User: What surface does this nanobody cover on the DUF721 domain-containing protein from Flavobacteriia?

Target: MMKRKDNQLSLGDAIKHMISDLGMEDKILSVQIEEIFVEMMGAYIMKYVESISVQKQVLFIRINSPELRNELQYGKSKIIAHINEEIGKEYLKDVKFN

Starting nanobody: EVQLLESGGGEVQPGGSLRLSCAASGSDFSEYLMSWYRQAPGKQREWVSTIFPLGIKYYAESVKGRFTISRDNAKNTLYLQMSSLRAEDTAVYYCARLYPFGIDSPDSVDYWGQGTLVTVKP

A model of the two together, with the target as the first chain:
Amino acid sequence: MMKRKDNQLSLGDAIKHMISDLGMEDKILSVQIEEIFVEMMGAYIMKYVESISVQKQVLFIRINSPELRNELQYGKSKIIAHINEEIGKEYLKDVKFN
Amino acid sequence: EVQLLESGGGEVQPGGSLRLSCAASGSDFSEYLMSWYRQAPGKQREWVSTIFPLGIKYYAESVKGRFTISRDNAKNTLYLQMSSLRAEDTAVYYCARLYPFGIDSPDSVDYWGQGTLVTVKP
């Protein structure tokens, strides 16, 4: 099945390199979180979203509709749960709407 | 477990009005976005309207100004008031619960009703 004799680097060495790039993992997750949020909201809601960013495991969303902001704040637990489910780990800790 | 049961469909003349209802069973109705979809014969199911838990409403352009979505969270019931009905409004109308969001996308529907037929006769 697997051909280990042809590989000079072990799988363990590859994993260590990935771990040393933790800063890159956070950046990749940030992009994934933003993409999931956009897909989750859809075109109608995204018309009201002025900015999206992720910092320190918190998703920041600026919304130019006070009524929609209240609705999304009401549903923030579902937003967090869905995003974490899609990325496969408990990474996102909070969502803040401004 | 969630069950959605639509009612209120029927035959109506052009320019007429109908009120559709959707009774939801199960807990947590008040926490979810609810939508109406419709499917005319030979066509794909299309989004009609969505209402958020706190009352924000959105409409497809084709029904804006003629249809009004509403909800009664105490009765676990979704409504669609249809006015100025036209032949092209003839369709089976479906109640839908959304998770987590995703207005106008059937991929966000986690529960569908069985549908109620609306026929606008000439």

Reply: A mostly helical face, where target M40, M41, Y44, I45, L68, L72, Y74 and I79 offer hydrophobic surface alongside charged E71 and K78. All structures and binding outcomes here are computed, not measured. Numbering is sequential along each chain, without an antibody scheme. Each candidate is compared with the template, the best design so far.

User: Is the nanobody swap F101->L predicted to improve on the template?

Reply: No, it is roughly equal. In CDR3, leucine touches target M40, M41, L72 and I79 just as phenylalanine does, suggesting that an aromatic ring is dispensable here.

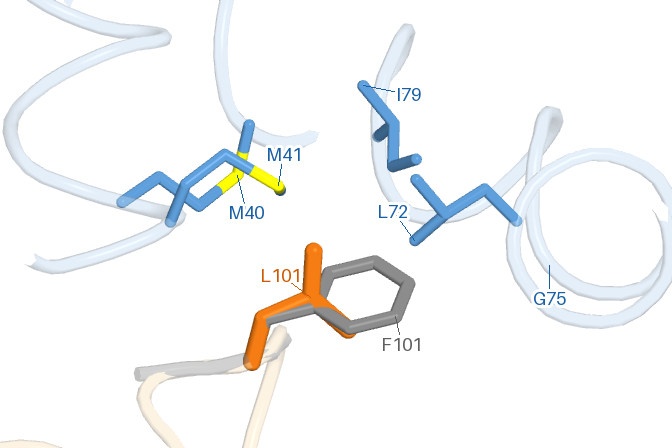
F101->L is shown with the old side chain gray, the new one orange, and target M40, M41, L72 and I79 blue. Only one of the repeated predictions is pictured each time, with dashes for its possible hydrogen bonds; a bond that most other predictions lack is treated as absent in the text.

User: Is G55->V expected to bind the target worse?

Reply: No, about equally. This CDR2 position keeps its backbone hydrogen bond to target E71. Valine adds contact with target E67, while binder E31 loses its backbone bond to target K78.

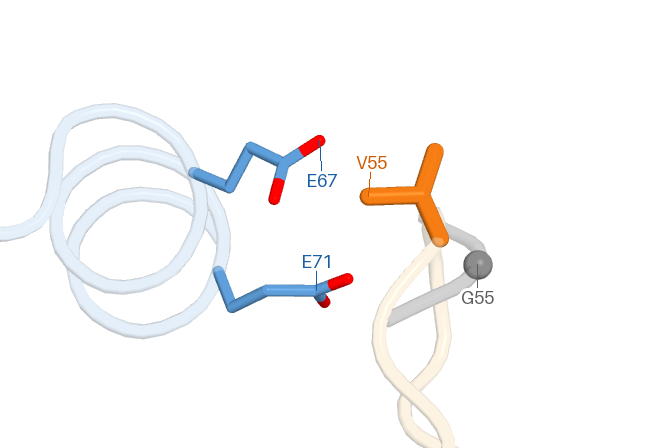
G55->V is shown with target E67 and E71.

User: Does G55->K favour or disfavour predicted binding?

Reply: Neither, it seems. The backbone bond to target E71 persists, but lysine forms no salt bridge with that acid.

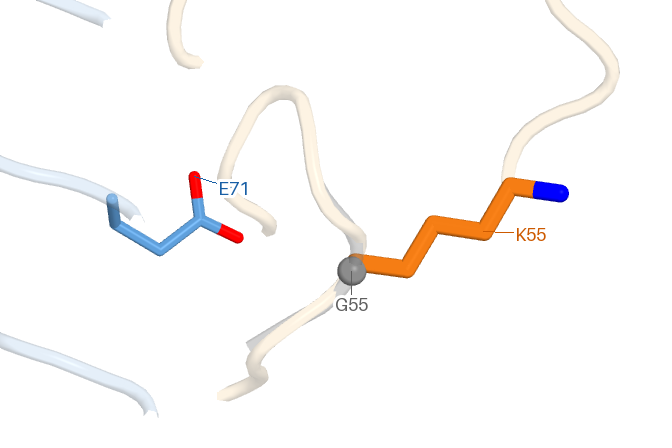
G55->K appears beside target E71.

User: Is S30->V a predicted improvement?

Reply: No, roughly equal. Serine and valine both only graze target Y74 from CDR1, probably too lightly to matter.

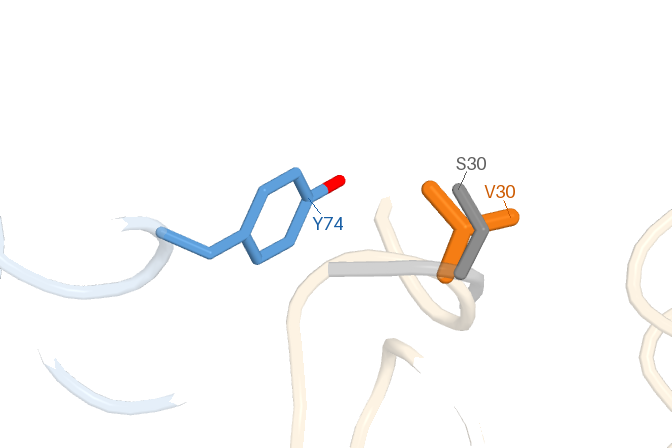
S30->V is drawn with target Y74.

User: Is the candidate with P53->M and D104->L expected to bind worse?

Reply: No, about equally. Methionine in CDR2 keeps proline's contact with target Y74 and adds a backbone hydrogen bond to target E71. Leucine in CDR3 rests against target Y44, as aspartate does.

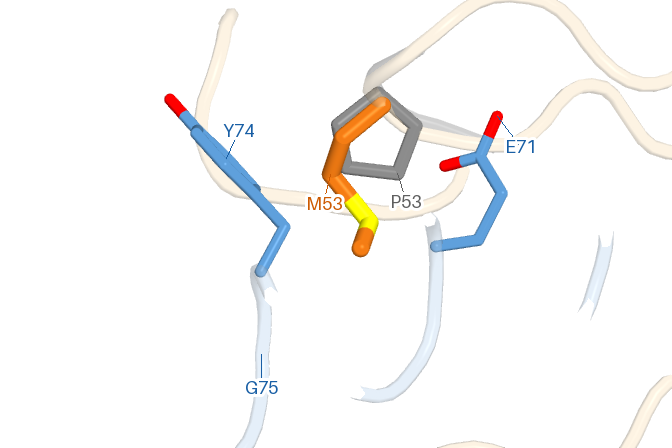
P53->M is shown with target E71, Y74 and G75.

User: Does L54->I help or hurt modelled binding?

Reply: Neither, it seems. Isoleucine preserves this CDR2 residue's packing against target N70, E71 and Y74 and its backbone bond to E71. Some contacts elsewhere drop away, including binder G102's bond to target M40, without evident cost.

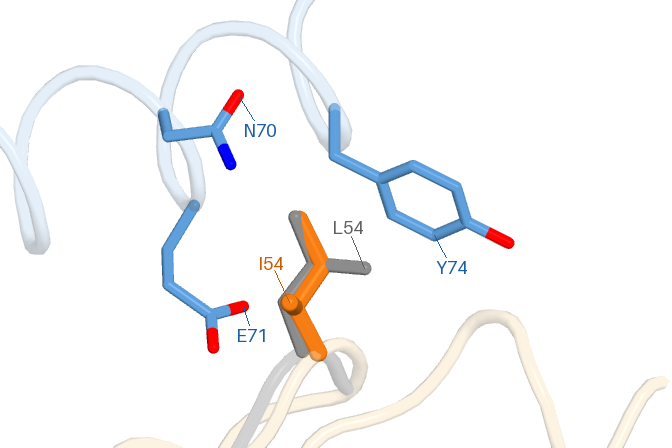
L54->I appears with target N70, E71 and Y74.

User: Is P53->S predicted to beat the template?

Reply: No, they are roughly level. Serine still touches target Y74 and, having the backbone NH that proline lacks, bonds to target E71. That bond alone appears insufficient for a gain.

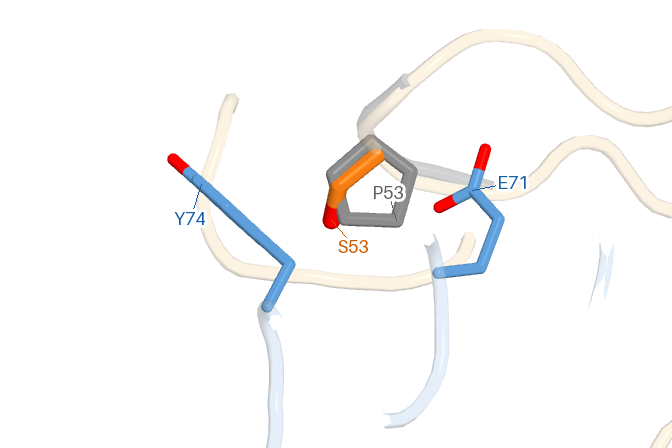
P53->S is drawn beside target E71 and Y74.

User: Is Y99->A expected to weaken binding?

Reply: Yes, it fares worse. The CDR3 tyrosine lies against target K78, whereas alanine makes no lasting contact. Losing that packing plausibly explains the drop, though other contacts shift too: binder Y32 gains a hydrogen bond to K78, binder E31 loses its own, and binder Y58 leaves target Y48.

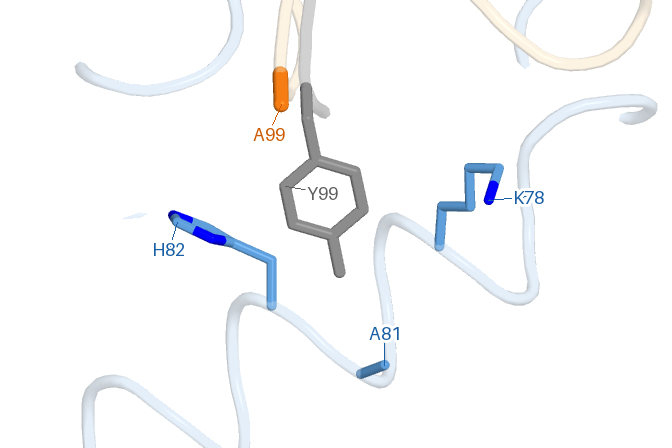
Y99->A is shown with target K78, A81 and H82.

User: Does G55->Y favour or disfavour computed binding?

Reply: Neither, it seems. The ring finds no steady partner, and the backbone still bonds to target E71. This position seems to work through its main chain.

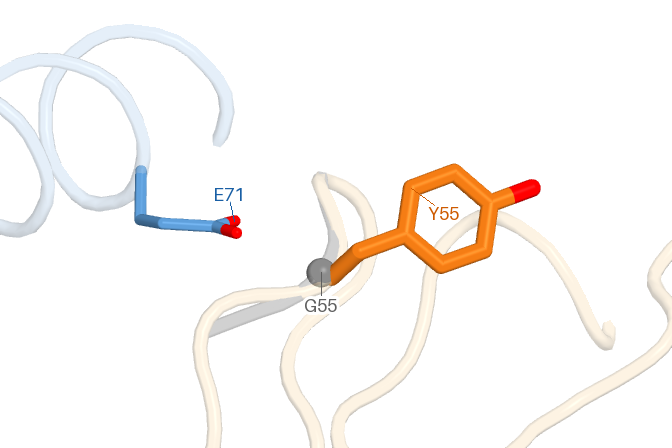
G55->Y appears with target E71.

User: Is L54->N predicted to be an improvement?

Reply: No, a large step backward. Asparagine hydrogen-bonds to target E71 but gives up leucine's packing against target N70, E71 and Y74. Binder F52 also loses target I45 and L68. New CDR3 contacts apparently cannot compensate, and the starting design remains the template.

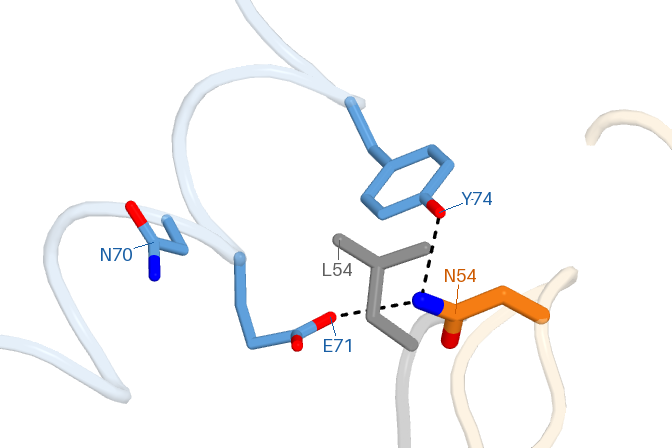
L54->N is shown among target N70, E71 and Y74.

User: Is P53->Y together with I56->T expected to bind worse?

Reply: No, better, and this candidate becomes the template. Tyrosine keeps the contact with target Y74, reaches target G75 and adds a backbone bond to target E71. Threonine gives up isoleucine's contacts with target E67 and L68, but its hydroxyl bonds to E71. Broader packing and an added donor for the carboxylate could each help; neither swap is tested alone.

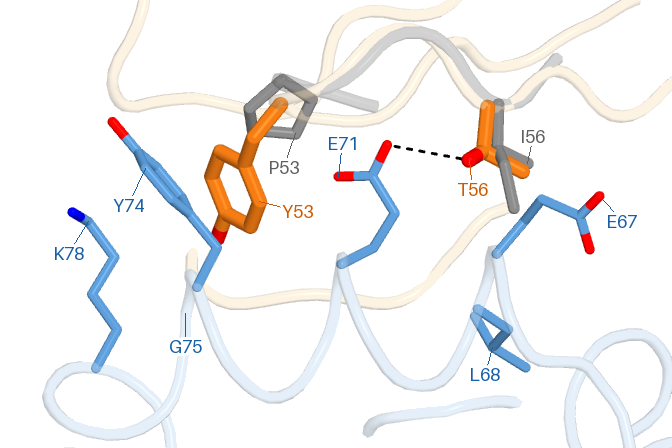
P53->Y and I56->T are drawn with target E67, L68, E71, Y74 and G75.

User: Does Y59->V help or hurt predicted binding?

Reply: Neither, it seems. This CDR2 tyrosine only brushes target Y44, so little is probably lost when valine makes no stable contact.

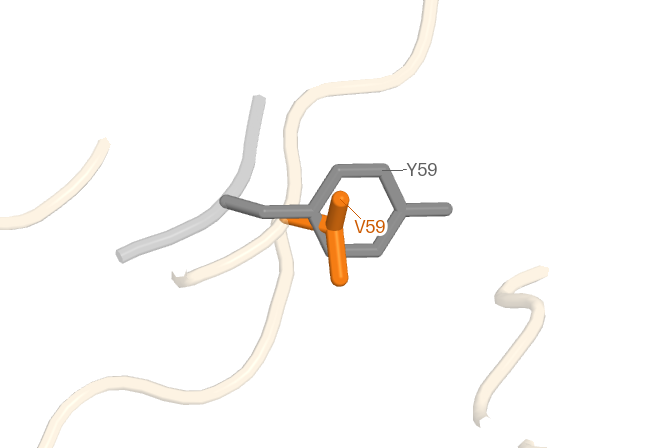
Y59->V is shown with no target residue near enough to draw.

User: Are F52->H and F101->L together predicted to improve on the template?

Reply: No, they are a large step backward. Histidine in CDR2 keeps target E71 but loses the hydrophobic I45 and L68. Leucine loses target M40 and M41, touching L72, G75 and I79. Binder Y53 and L54 shed contacts too. Since F101->L alone is neutral on the earlier template, suspicion falls on the more polar histidine, though the combination may be responsible.

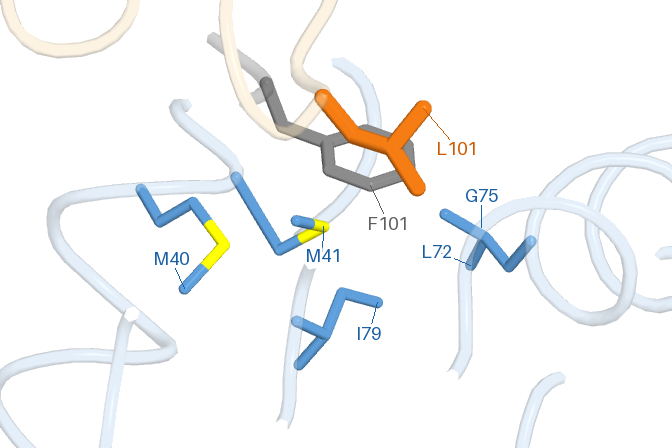
F101->L appears with target M40, M41, L72, G75 and I79.

User: Is D104->F expected to bind worse?

Reply: No, about equally. In this template aspartate only skims target G42, A43 and Y44, while phenylalanine settles against target Y44 and I45. The contacts do not explain why this brings no gain.

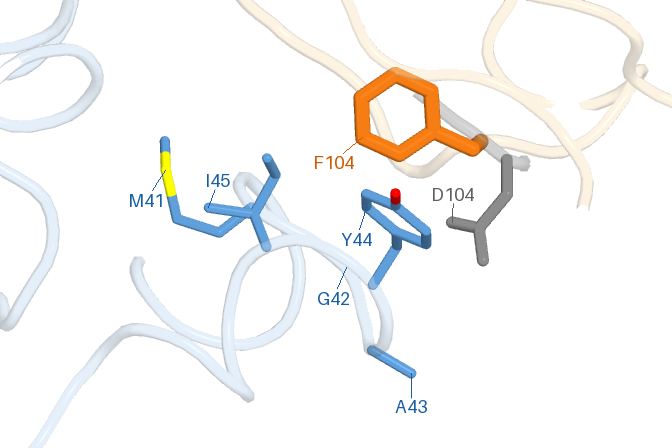
D104->F is drawn with target G42, A43, Y44 and I45.

User: Does L54->D favour or disfavour modelled binding?

Reply: It strongly disfavours it. Leucine's packing and backbone bond disappear, and a negative charge sits close to target E71. Repulsion probably compounds the lost packing, and neighbouring binder Y53 also loses its bond to E71.

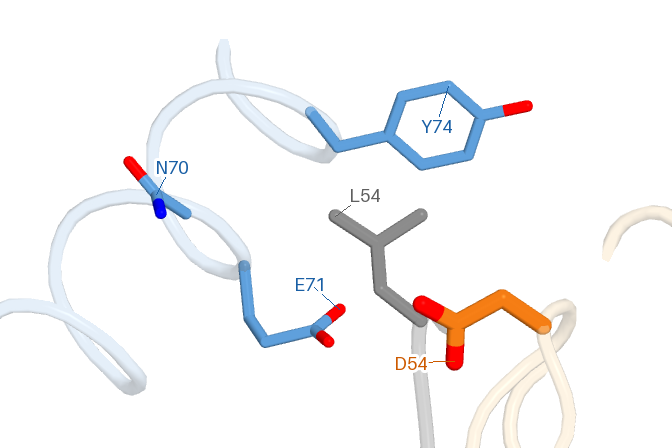
L54->D is shown with target N70, E71 and Y74.

User: Is L54->N a predicted improvement on the current template?

Reply: No, again a large step backward. Asparagine bonds to target E71 but lacks leucine's packing. Because it is uncharged, and isoleucine is tolerated earlier, the likely requirement is hydrophobic bulk.

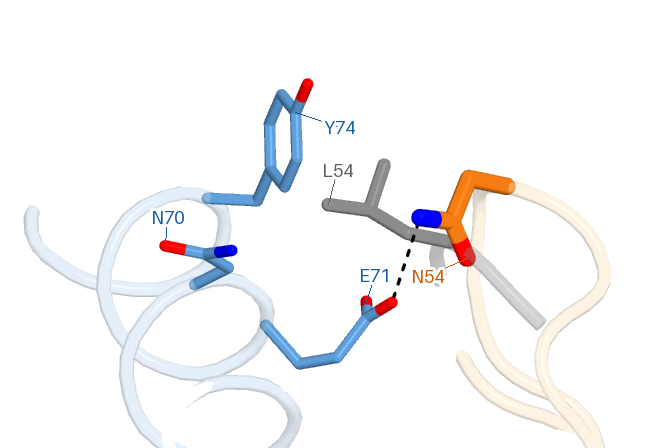
L54->N appears beside target N70, E71 and Y74.

User: Is G102->N expected to bind worse?

Reply: No, better, so the swap joins the template. This CDR3 position keeps its backbone pairing with target M40, while asparagine adds a hydrogen bond to the backbone of target E39 and contacts target M41 and G42. Binder F101 also gains a backbone bond to M40. The amide plausibly suits the exposed main chain where this target helix ends.

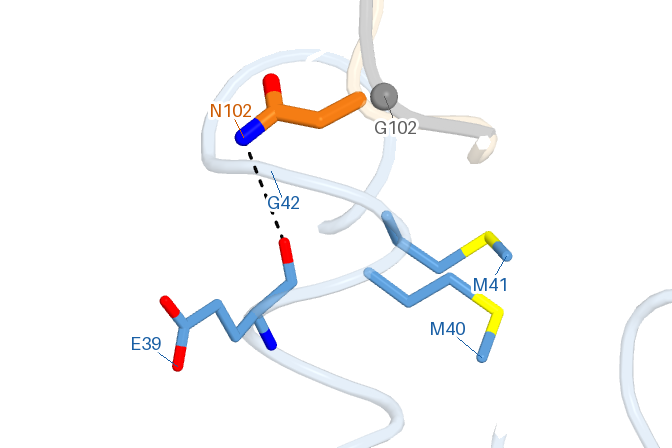
G102->N is drawn with target E39, M40, M41 and G42.

User: Does P100->T favour or disfavour predicted binding?

Reply: It favours it, and the swap is kept. Threonine touches target M40 as proline does, but binder N102 gains a backbone-to-backbone bond with target M41. Removing proline's constraint may let CDR3 fit the helix end more closely.

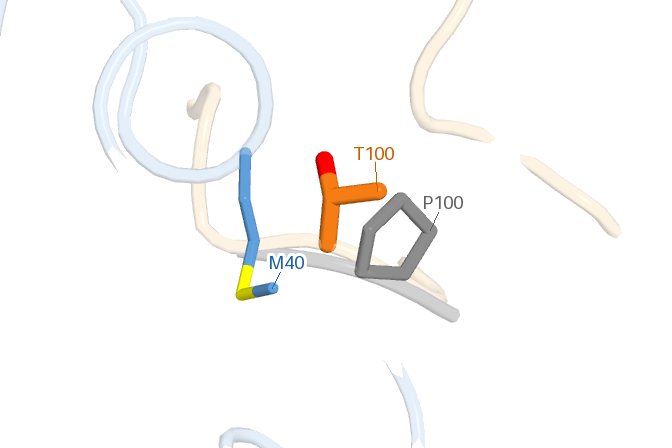
P100->T is shown beside target M40.

User: Which candidate is best overall?

Reply: The one carrying P53->Y, I56->T, P100->T and G102->N. It is predicted to bind far better than the start, with a confidently modelled interface.

Its sequence: EVQLLESGGGEVQPGGSLRLSCAASGSDFSEYLMSWYRQAPGKQREWVSTIFYLGTKYYAESVKGRFTISRDNAKNTLYLQMSSLRAEDTAVYYCARLYTFNIDSPDSVDYWGQGTLVTVKP

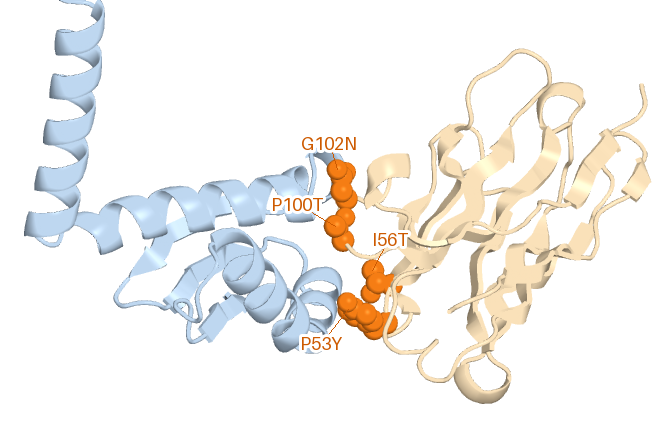
The final complex shows the target in pale blue and the binder in pale orange, with side chains that differ from the start as orange spheres.

User: What does this target want from a binder?

Reply: The predictions favour a CDR2 that surrounds target E71 with backbone hydrogen bonds from binder positions 53 to 56. Tyrosine at 53 and threonine at 56 help as a pair, and 54 suits leucine or isoleucine. Binder F52 covers target I45 and L68, while binder W47, Y58 and I103 gather around target Y44.

In CDR3, they favour threonine at 100 and asparagine at 102, with the loop bonded to the backbone of target M40 and M41, and a large hydrophobic residue at 101 reaching target L72 and I79. Tyrosine is preferred to alanine at 99, although its contact with target K78 is not a steady feature of the final model.

The swaps tried at binder 30, 55, 59 and 104 make little predicted difference. Those to avoid are aspartate or asparagine at 54, alanine at 99, and histidine at 52 combined with leucine at 101.